A proline set in a strand, near a lysine and an arginine, marks this site on archaeal translation initiation factor 5A. The binder is a nanobody. Every structure and binding outcome here is computed rather than measured.

Target: MSKPSDLGSLKIGSYILLPHSDQPSGEPCRIVEYDTSKPGKHGAAKARIVAEGIFDGQKRPHVGPVSMQIHVPMINKKVGQIISMTGDTVQLMDSETFETIDVTLIDDEVQGKLENGQNVEYWVVMDKTKIMRIKT

Starting nanobody: QVQLQESGGGLVQAGGSLRLSCAASGSVSSNSDTTWYRQAPGKQREWVATMFNGRKKYYASSVEGRFTLSRDNAKNTVYLQMNSLKPEDTAVYYCNLFQGDDSYWGQGTQVTVSS

Here is the predicted structure of the unmutated complex.
Amino acid sequence: MSKPSDLGSLKIGSYILLPHSDQPSGEPCRIVEYDTSKPGKHGAAKARIVAEGIFDGQKRPHVGPVSMQIHVPMINKKVGQIISMTGDTVQLMDSETFETIDVTLIDDEVQGKLENGQNVEYWVVMDKTKIMRIKT
Amino acid sequence: QVQLQESGGGLVQAGGSLRLSCAASGSVSSNSDTTWYRQAPGKQREWVATMFNGRKKYYASSVEGRFTLSRDNAKNTVYLQMNSLKPEDTAVYYCNLFQGDDSYWGQGTQVTVSS
């Protein structure tokens, strides 16, 4: 599900679980800004990051020492075919397992562009799922 | 050691303004980072705004354009200017200061916005 790592080993584009009150295991985010600096005299270097939630798009600034243990979520990238679309829900059949799933979260780049029969890349991270792109 | 004191909360009508203060005492570093959070009754604590090293400022989308961070280095105080307040801004506001390897928290200040 996730791996431990050090905050200092991450970079822009890295994934990170950040503290969130609604998510005991943390919210999966992608780092979009990353800076390090040495605080004061002899303090450990610290990293200042801004990450965006994969599922909610919300900014999450975070600061901590570079040695701080954090967790990197596993990103499960899958392909599914659109079977139906009802209201805000897109029903997919996974192309490898043939299981059907209902997905309500759709990336802005493909919002309004989905059609029955299309193959899409969708991501499963922790217990959340999102349609990311149309597979050509 | 650092102690934080929030102040400036109170009751205000919708559309009004308040300025919150987060005053730090003790061994305060100029290379510190300040974050405001808020917590409304029955809700989880929510990020409001962050100022890294007194320079780069970030705001939650729900407050961007209405709230402004600033810092008075001489007073070791960070301000949160809150304009165009809405009832949904009602919460206890907490400041956090990160310096060295440590976080410090204030006790919070209540902001109540009436319709």

Numbering runs sequentially along each chain, not by an antibody scheme. At the start, the binder's Trp47, Thr50, Phe52 and Tyr58 gather around the target's Pro61, while its Asn31 and Asp33 meet the target's Lys46 and Arg48.

Should I prioritize N31L with D33Y when choosing which binders to make?

Prediction: No; expected binding falls sharply. In CDR1, Asn31 hydrogen-bonds to the target's Lys46 and Arg48, and Asp33 forms salt bridges with both. The variant cannot be placed reliably, perhaps because leucine and tyrosine offer no negative charge to this basic pair.

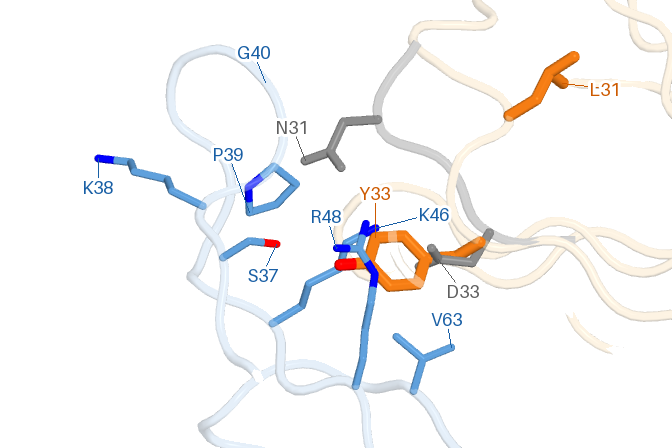
D33Y and N31L overlaid on the earlier pose near the target's Lys46 and Arg48, with old side chains gray, new ones orange and target residues blue. Throughout, dashed lines are the polar contacts of just the one model drawn; the text counts only contacts that most of the models share.

What is the expected binding outcome of T50F with D101I?

Prediction: Probably diminished binding. In CDR2, Phe50 keeps threonine's contact with the target's Pro61 and adds Val63. In CDR3, Ile101 rests against the target's Ala44 and Pro65, which aspartate only grazed. The binder's Asp33 loses Val63, however, so the added bulk may disturb the existing fit.

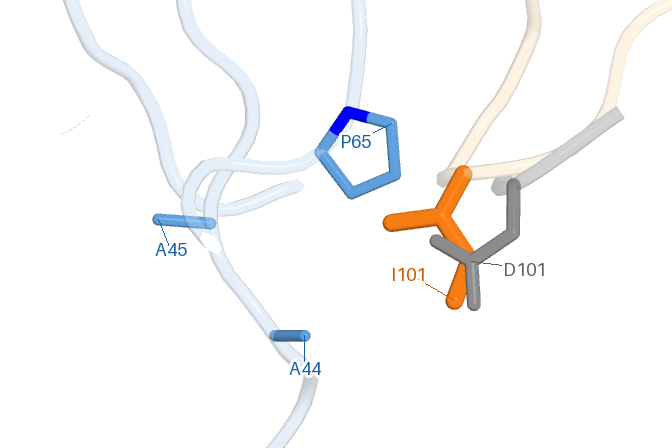
D101I beside the target's Ala44, Ala45 and Pro65.

What's the effect of F52W with F98V on binding?

Prediction: Positive. Trp52 in CDR2 keeps the target's Arg48 and Pro61, trading Val63 for Ile49 and Val50. Val98 in CDR3 keeps the target's Lys46, Val63 and Gly64, while Pro65 passes to the binder's Ser103. In the framework, Tyr37 and Arg45 gain the target's Pro19 and His20 backbone, respectively, though the binder's Tyr58 loses a hydrogen bond to the target's Glu33. A broader ring and a smaller CDR3 residue may together seat the binder better. Both carry forward.

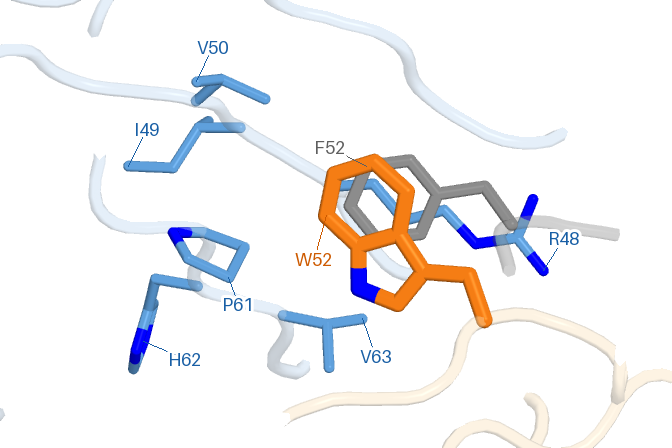
F52W against the target's Arg48, Ile49, Val50 and Pro61.

Would the K56R, S103M variant be a stronger or a weaker candidate?

Prediction: Stronger, it seems. Lys56 in CDR2 scarcely reaches the target's Glu33, whereas arginine forms a salt bridge with it. Met103 in CDR3 keeps serine's contact with the target's Pro65 and extends to Met68, a suitably nonpolar partner. Either could explain the gain, and both join the best design so far.

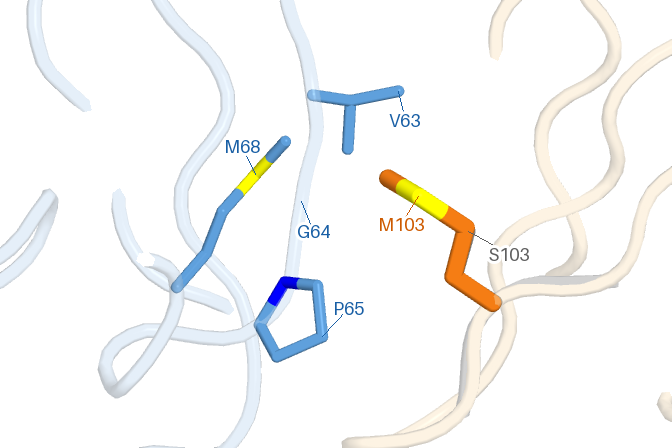
S103M beside the target's Pro65 and Met68.

Could I trouble you to assess whether T50K, Y58D and G100S make a better or a worse binder?

Prediction: A much worse binder, with no dependable pose. Thr50 and Tyr58 both lie against the target's Pro61, and Tyr58 also covers Val50, so charges probably suit this nonpolar patch poorly. Gly100, which only brushes the target's Ala45 and Lys46, may also matter for loop shape.

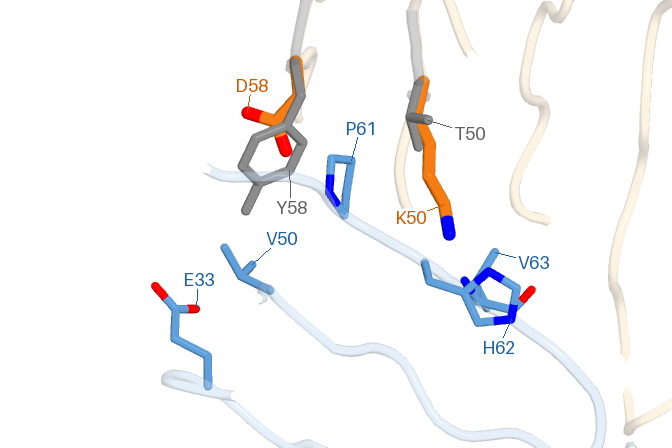
Y58D and T50K overlaid on the earlier pose near the target's Val50 and Pro61.

I would be grateful to learn whether the D33G, V98Y variant is expected to keep, gain or lose binding.

Prediction: Likely to lose a great deal. No convincing complex emerges. Glycine cannot make Asp33's salt bridges to the target's Lys46 and Arg48, and tyrosine may crowd the place where Val98 meets the target's Val63 and Gly64.

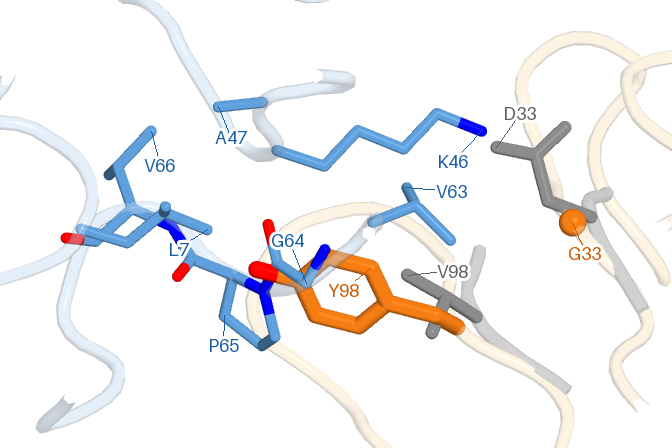
V98Y and D33G overlaid on the earlier pose near the target's Lys46, Val63 and Gly64.

Should I prioritize D33S with N53Q and D101N?

Prediction: No; modelled binding drops steeply, and the pose is uncertain. Asn53 hardly touches the target's Arg48, and Asp101 rests on its Ala45. Losing Asp33's salt bridges is the likeliest cause, although that position never changes alone.

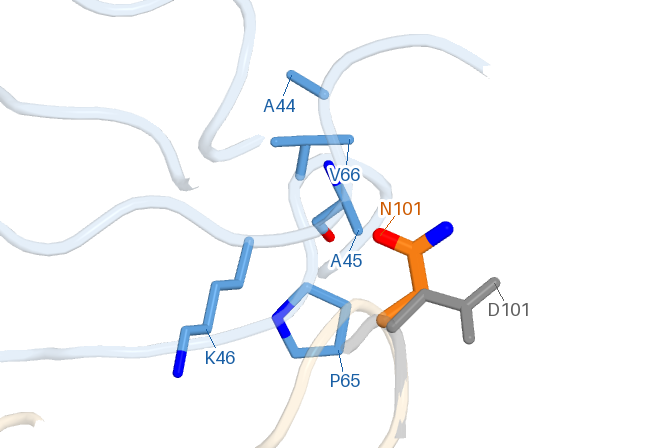
D101N overlaid on the earlier pose near the target's Ala44, Ala45 and Pro65.

What is the expected binding outcome of D101S with M103D?

Prediction: Probably much diminished binding. Ser101 retains only a glancing contact with the target's Ala45, and Asp103 keeps the target's Pro65 but gives up Met68. Framework contacts with the target's Pro19 and His20 disappear, and a new salt bridge from the binder's Lys43 to the target's Asp22 does not appear to compensate. A short, charged side chain seems a poor replacement for methionine here.

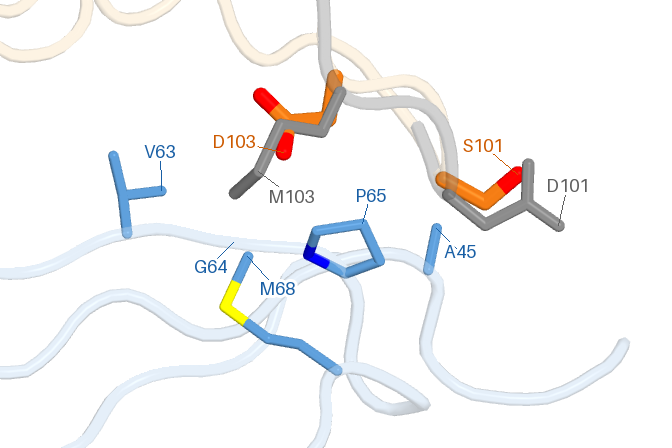
M103D and D101S near the target's Ala45, Pro65 and Met68.

What's the effect of N31E with S32F?

Prediction: Neutral. Asn31's hydrogen bonds to the target's Lys46 and Arg48 vanish, as does Ser32's faint contact with that lysine, and neither new residue engages steadily. The contacts do not explain the unchanged outcome, but it suggests those bonds are dispensable. Neither substitution is kept.

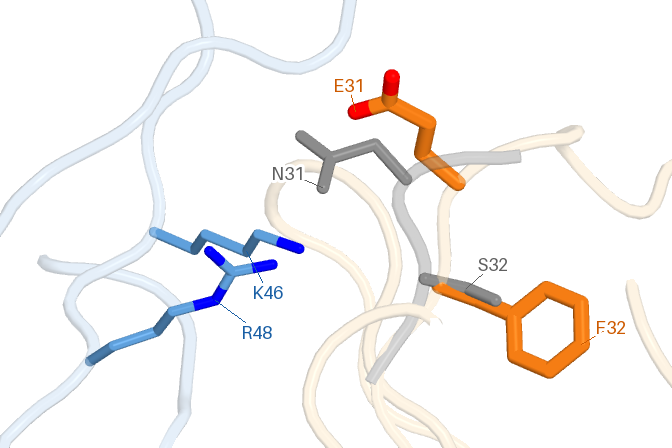
N31E and S32F near the target's Lys46 and Arg48.

Would the Y58E, D101Q variant be a stronger or a weaker candidate?

Prediction: Far weaker, it seems, and without a trustworthy pose. Glutamine replaces the aspartate resting on the target's Ala45. The likelier problem is glutamate, which removes the ring covering the target's Val50 and Pro61 and could repel the target's nearby Glu33.

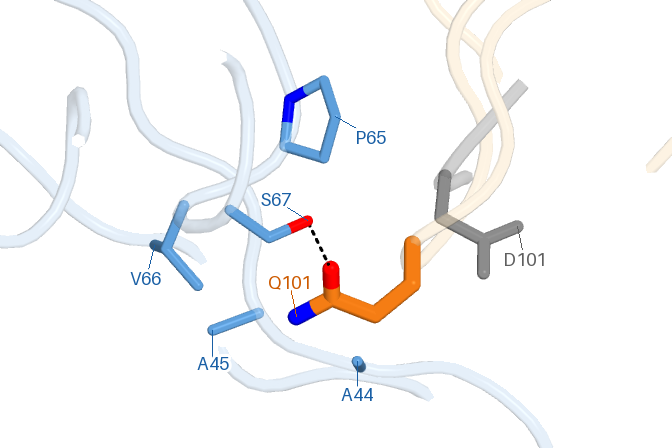
D101Q near the target's Ala44, Ala45 and Pro65.

Could you assess whether R56N, D101G and M103R make a better or a worse binder?

Prediction: A worse binder. Asn56 loses the salt bridge to the target's Glu33, a plausible cause, and Gly101 only skims the target's Ala45 and its surroundings. Arg103 still lies against the target's Pro65 and Met68, presumably because its long stem can mimic methionine.

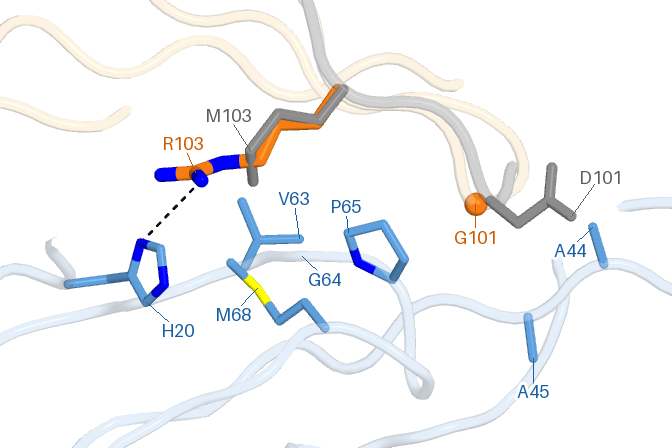
M103R and D101G near the target's Ala45, Pro65 and Met68.

I would be grateful to learn whether the N31F, V98T variant should keep, gain or lose binding.

Prediction: Likely to lose heavily. Phe31 keeps the backbone hydrogen bond to the target's Lys46 but loses the bond to Arg48. Thr98 holds only the target's Val63, releasing Lys46 and Gly64, and the framework leaves the target's Pro19 and His20. Threonine is about valine's size, so its polarity may be the difficulty.

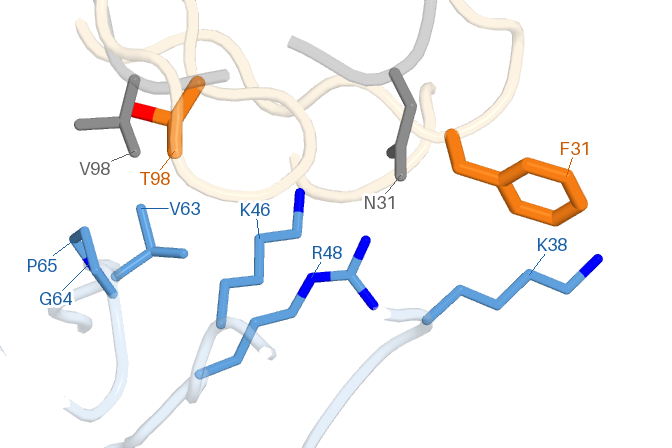
V98T and N31F near the target's Lys46, Arg48 and Val63.

Should I prioritize N31R with S32G and V98I?

Prediction: No; computed binding falls a long way, and no reliable pose is found. Arg31 would bring positive charge toward the target's Lys46 and Arg48, where asparagine made hydrogen bonds. Gly32 may loosen CDR1, and Ile98 adds bulk beside the target's Val63. Their effects cannot be separated.

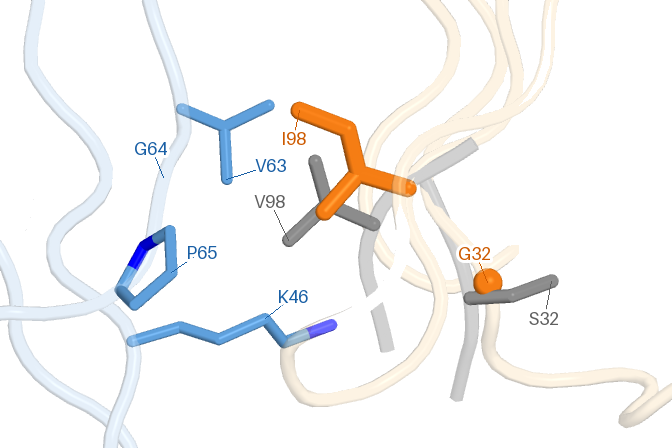
V98I and S32G near the target's Lys46, Val63 and Gly64.

What is the expected binding outcome of Y58L with V98Y?

Prediction: Probably diminished binding. Leu58 keeps the target's Pro61 but no longer covers Val50. Tyr98 adds the target's Pro65 to valine's contacts, yet the binder's Asn31 loses its hydrogen bonds and Tyr37 leaves the target's Pro19. A ring seems more useful at binder position 58 than at 98.

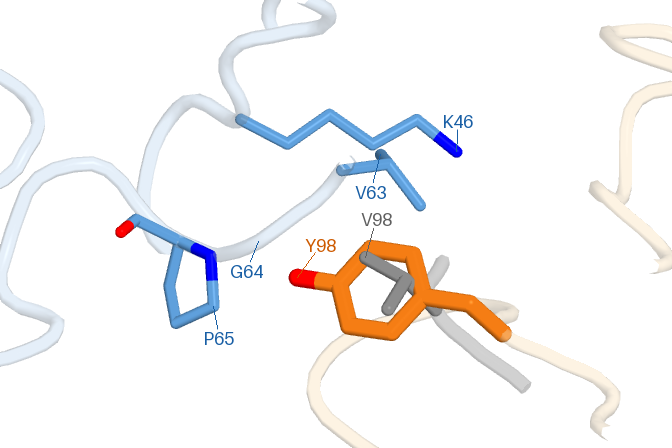
V98Y against the target's Lys46, Val63, Gly64 and Pro65.

What's the effect of N31D, Y58F and D101A?

Prediction: Positive. Asp31 keeps the backbone hydrogen bond to the target's Lys46 and turns the bond with Arg48 into a salt bridge, which the longer glutamate did not form. Phe58 covers the target's Val50 and Pro61 just as tyrosine did. Ala101 has less contact with the target's Ala45, and the binder's Tyr37 loses the target's Pro19. The salt bridge is a plausible source of the gain, though untested alone. All three are kept.

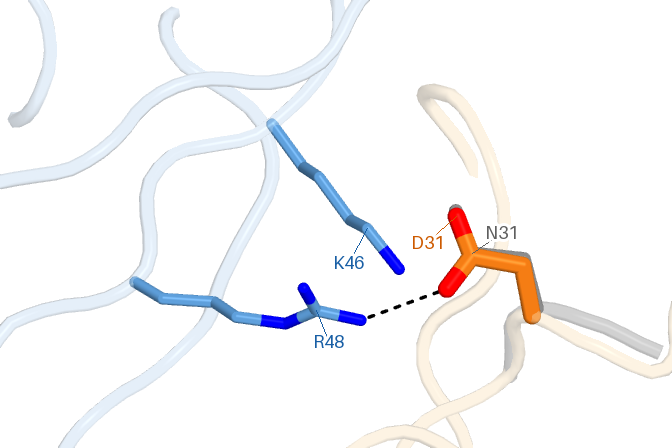
N31D beside the target's Lys46 and Arg48.

This design is the best overall, with a confidently modelled interface and much better predicted binding than the start. It carries N31D, F52W, K56R, Y58F, F98V, D101A and S103M.

Final nanobody: QVQLQESGGGLVQAGGSLRLSCAASGSVSSDSDTTWYRQAPGKQREWVATMWNGRRKFYASSVEGRFTLSRDNAKNTVYLQMNSLKPEDTAVYYCNLVQGADMYWGQGTQVTVSS

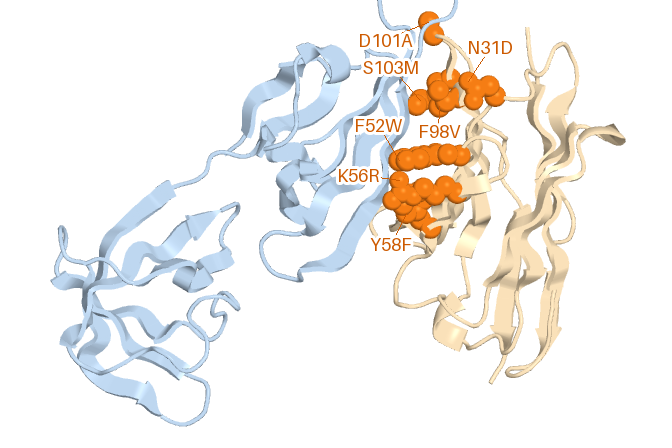
The final complex, with the target pale blue, the binder pale orange and side chains that differ from the start as orange spheres.

The predictions favor aspartates at binder positions 33 and, less critically, 31, facing the target's Lys46 and Arg48, and arginine at 56 for the target's Glu33. Over the target's Val50 and Pro61, they favor tryptophan at binder position 52 and phenylalanine or tyrosine at 58, with a small threonine at 50. In CDR3, they favor valine at 98 against the target's Val63 and Gly64, and methionine at 103 against its Pro65 and Met68; position 101 seems to need no more than alanine.

Since substitutions always come in groups, the warnings are inferences too. The predictions argue against replacing the binder's Asp33, putting charge at 50 or 58, positive charge at 31, a bulkier or polar residue at 98, or a short acidic one at 103.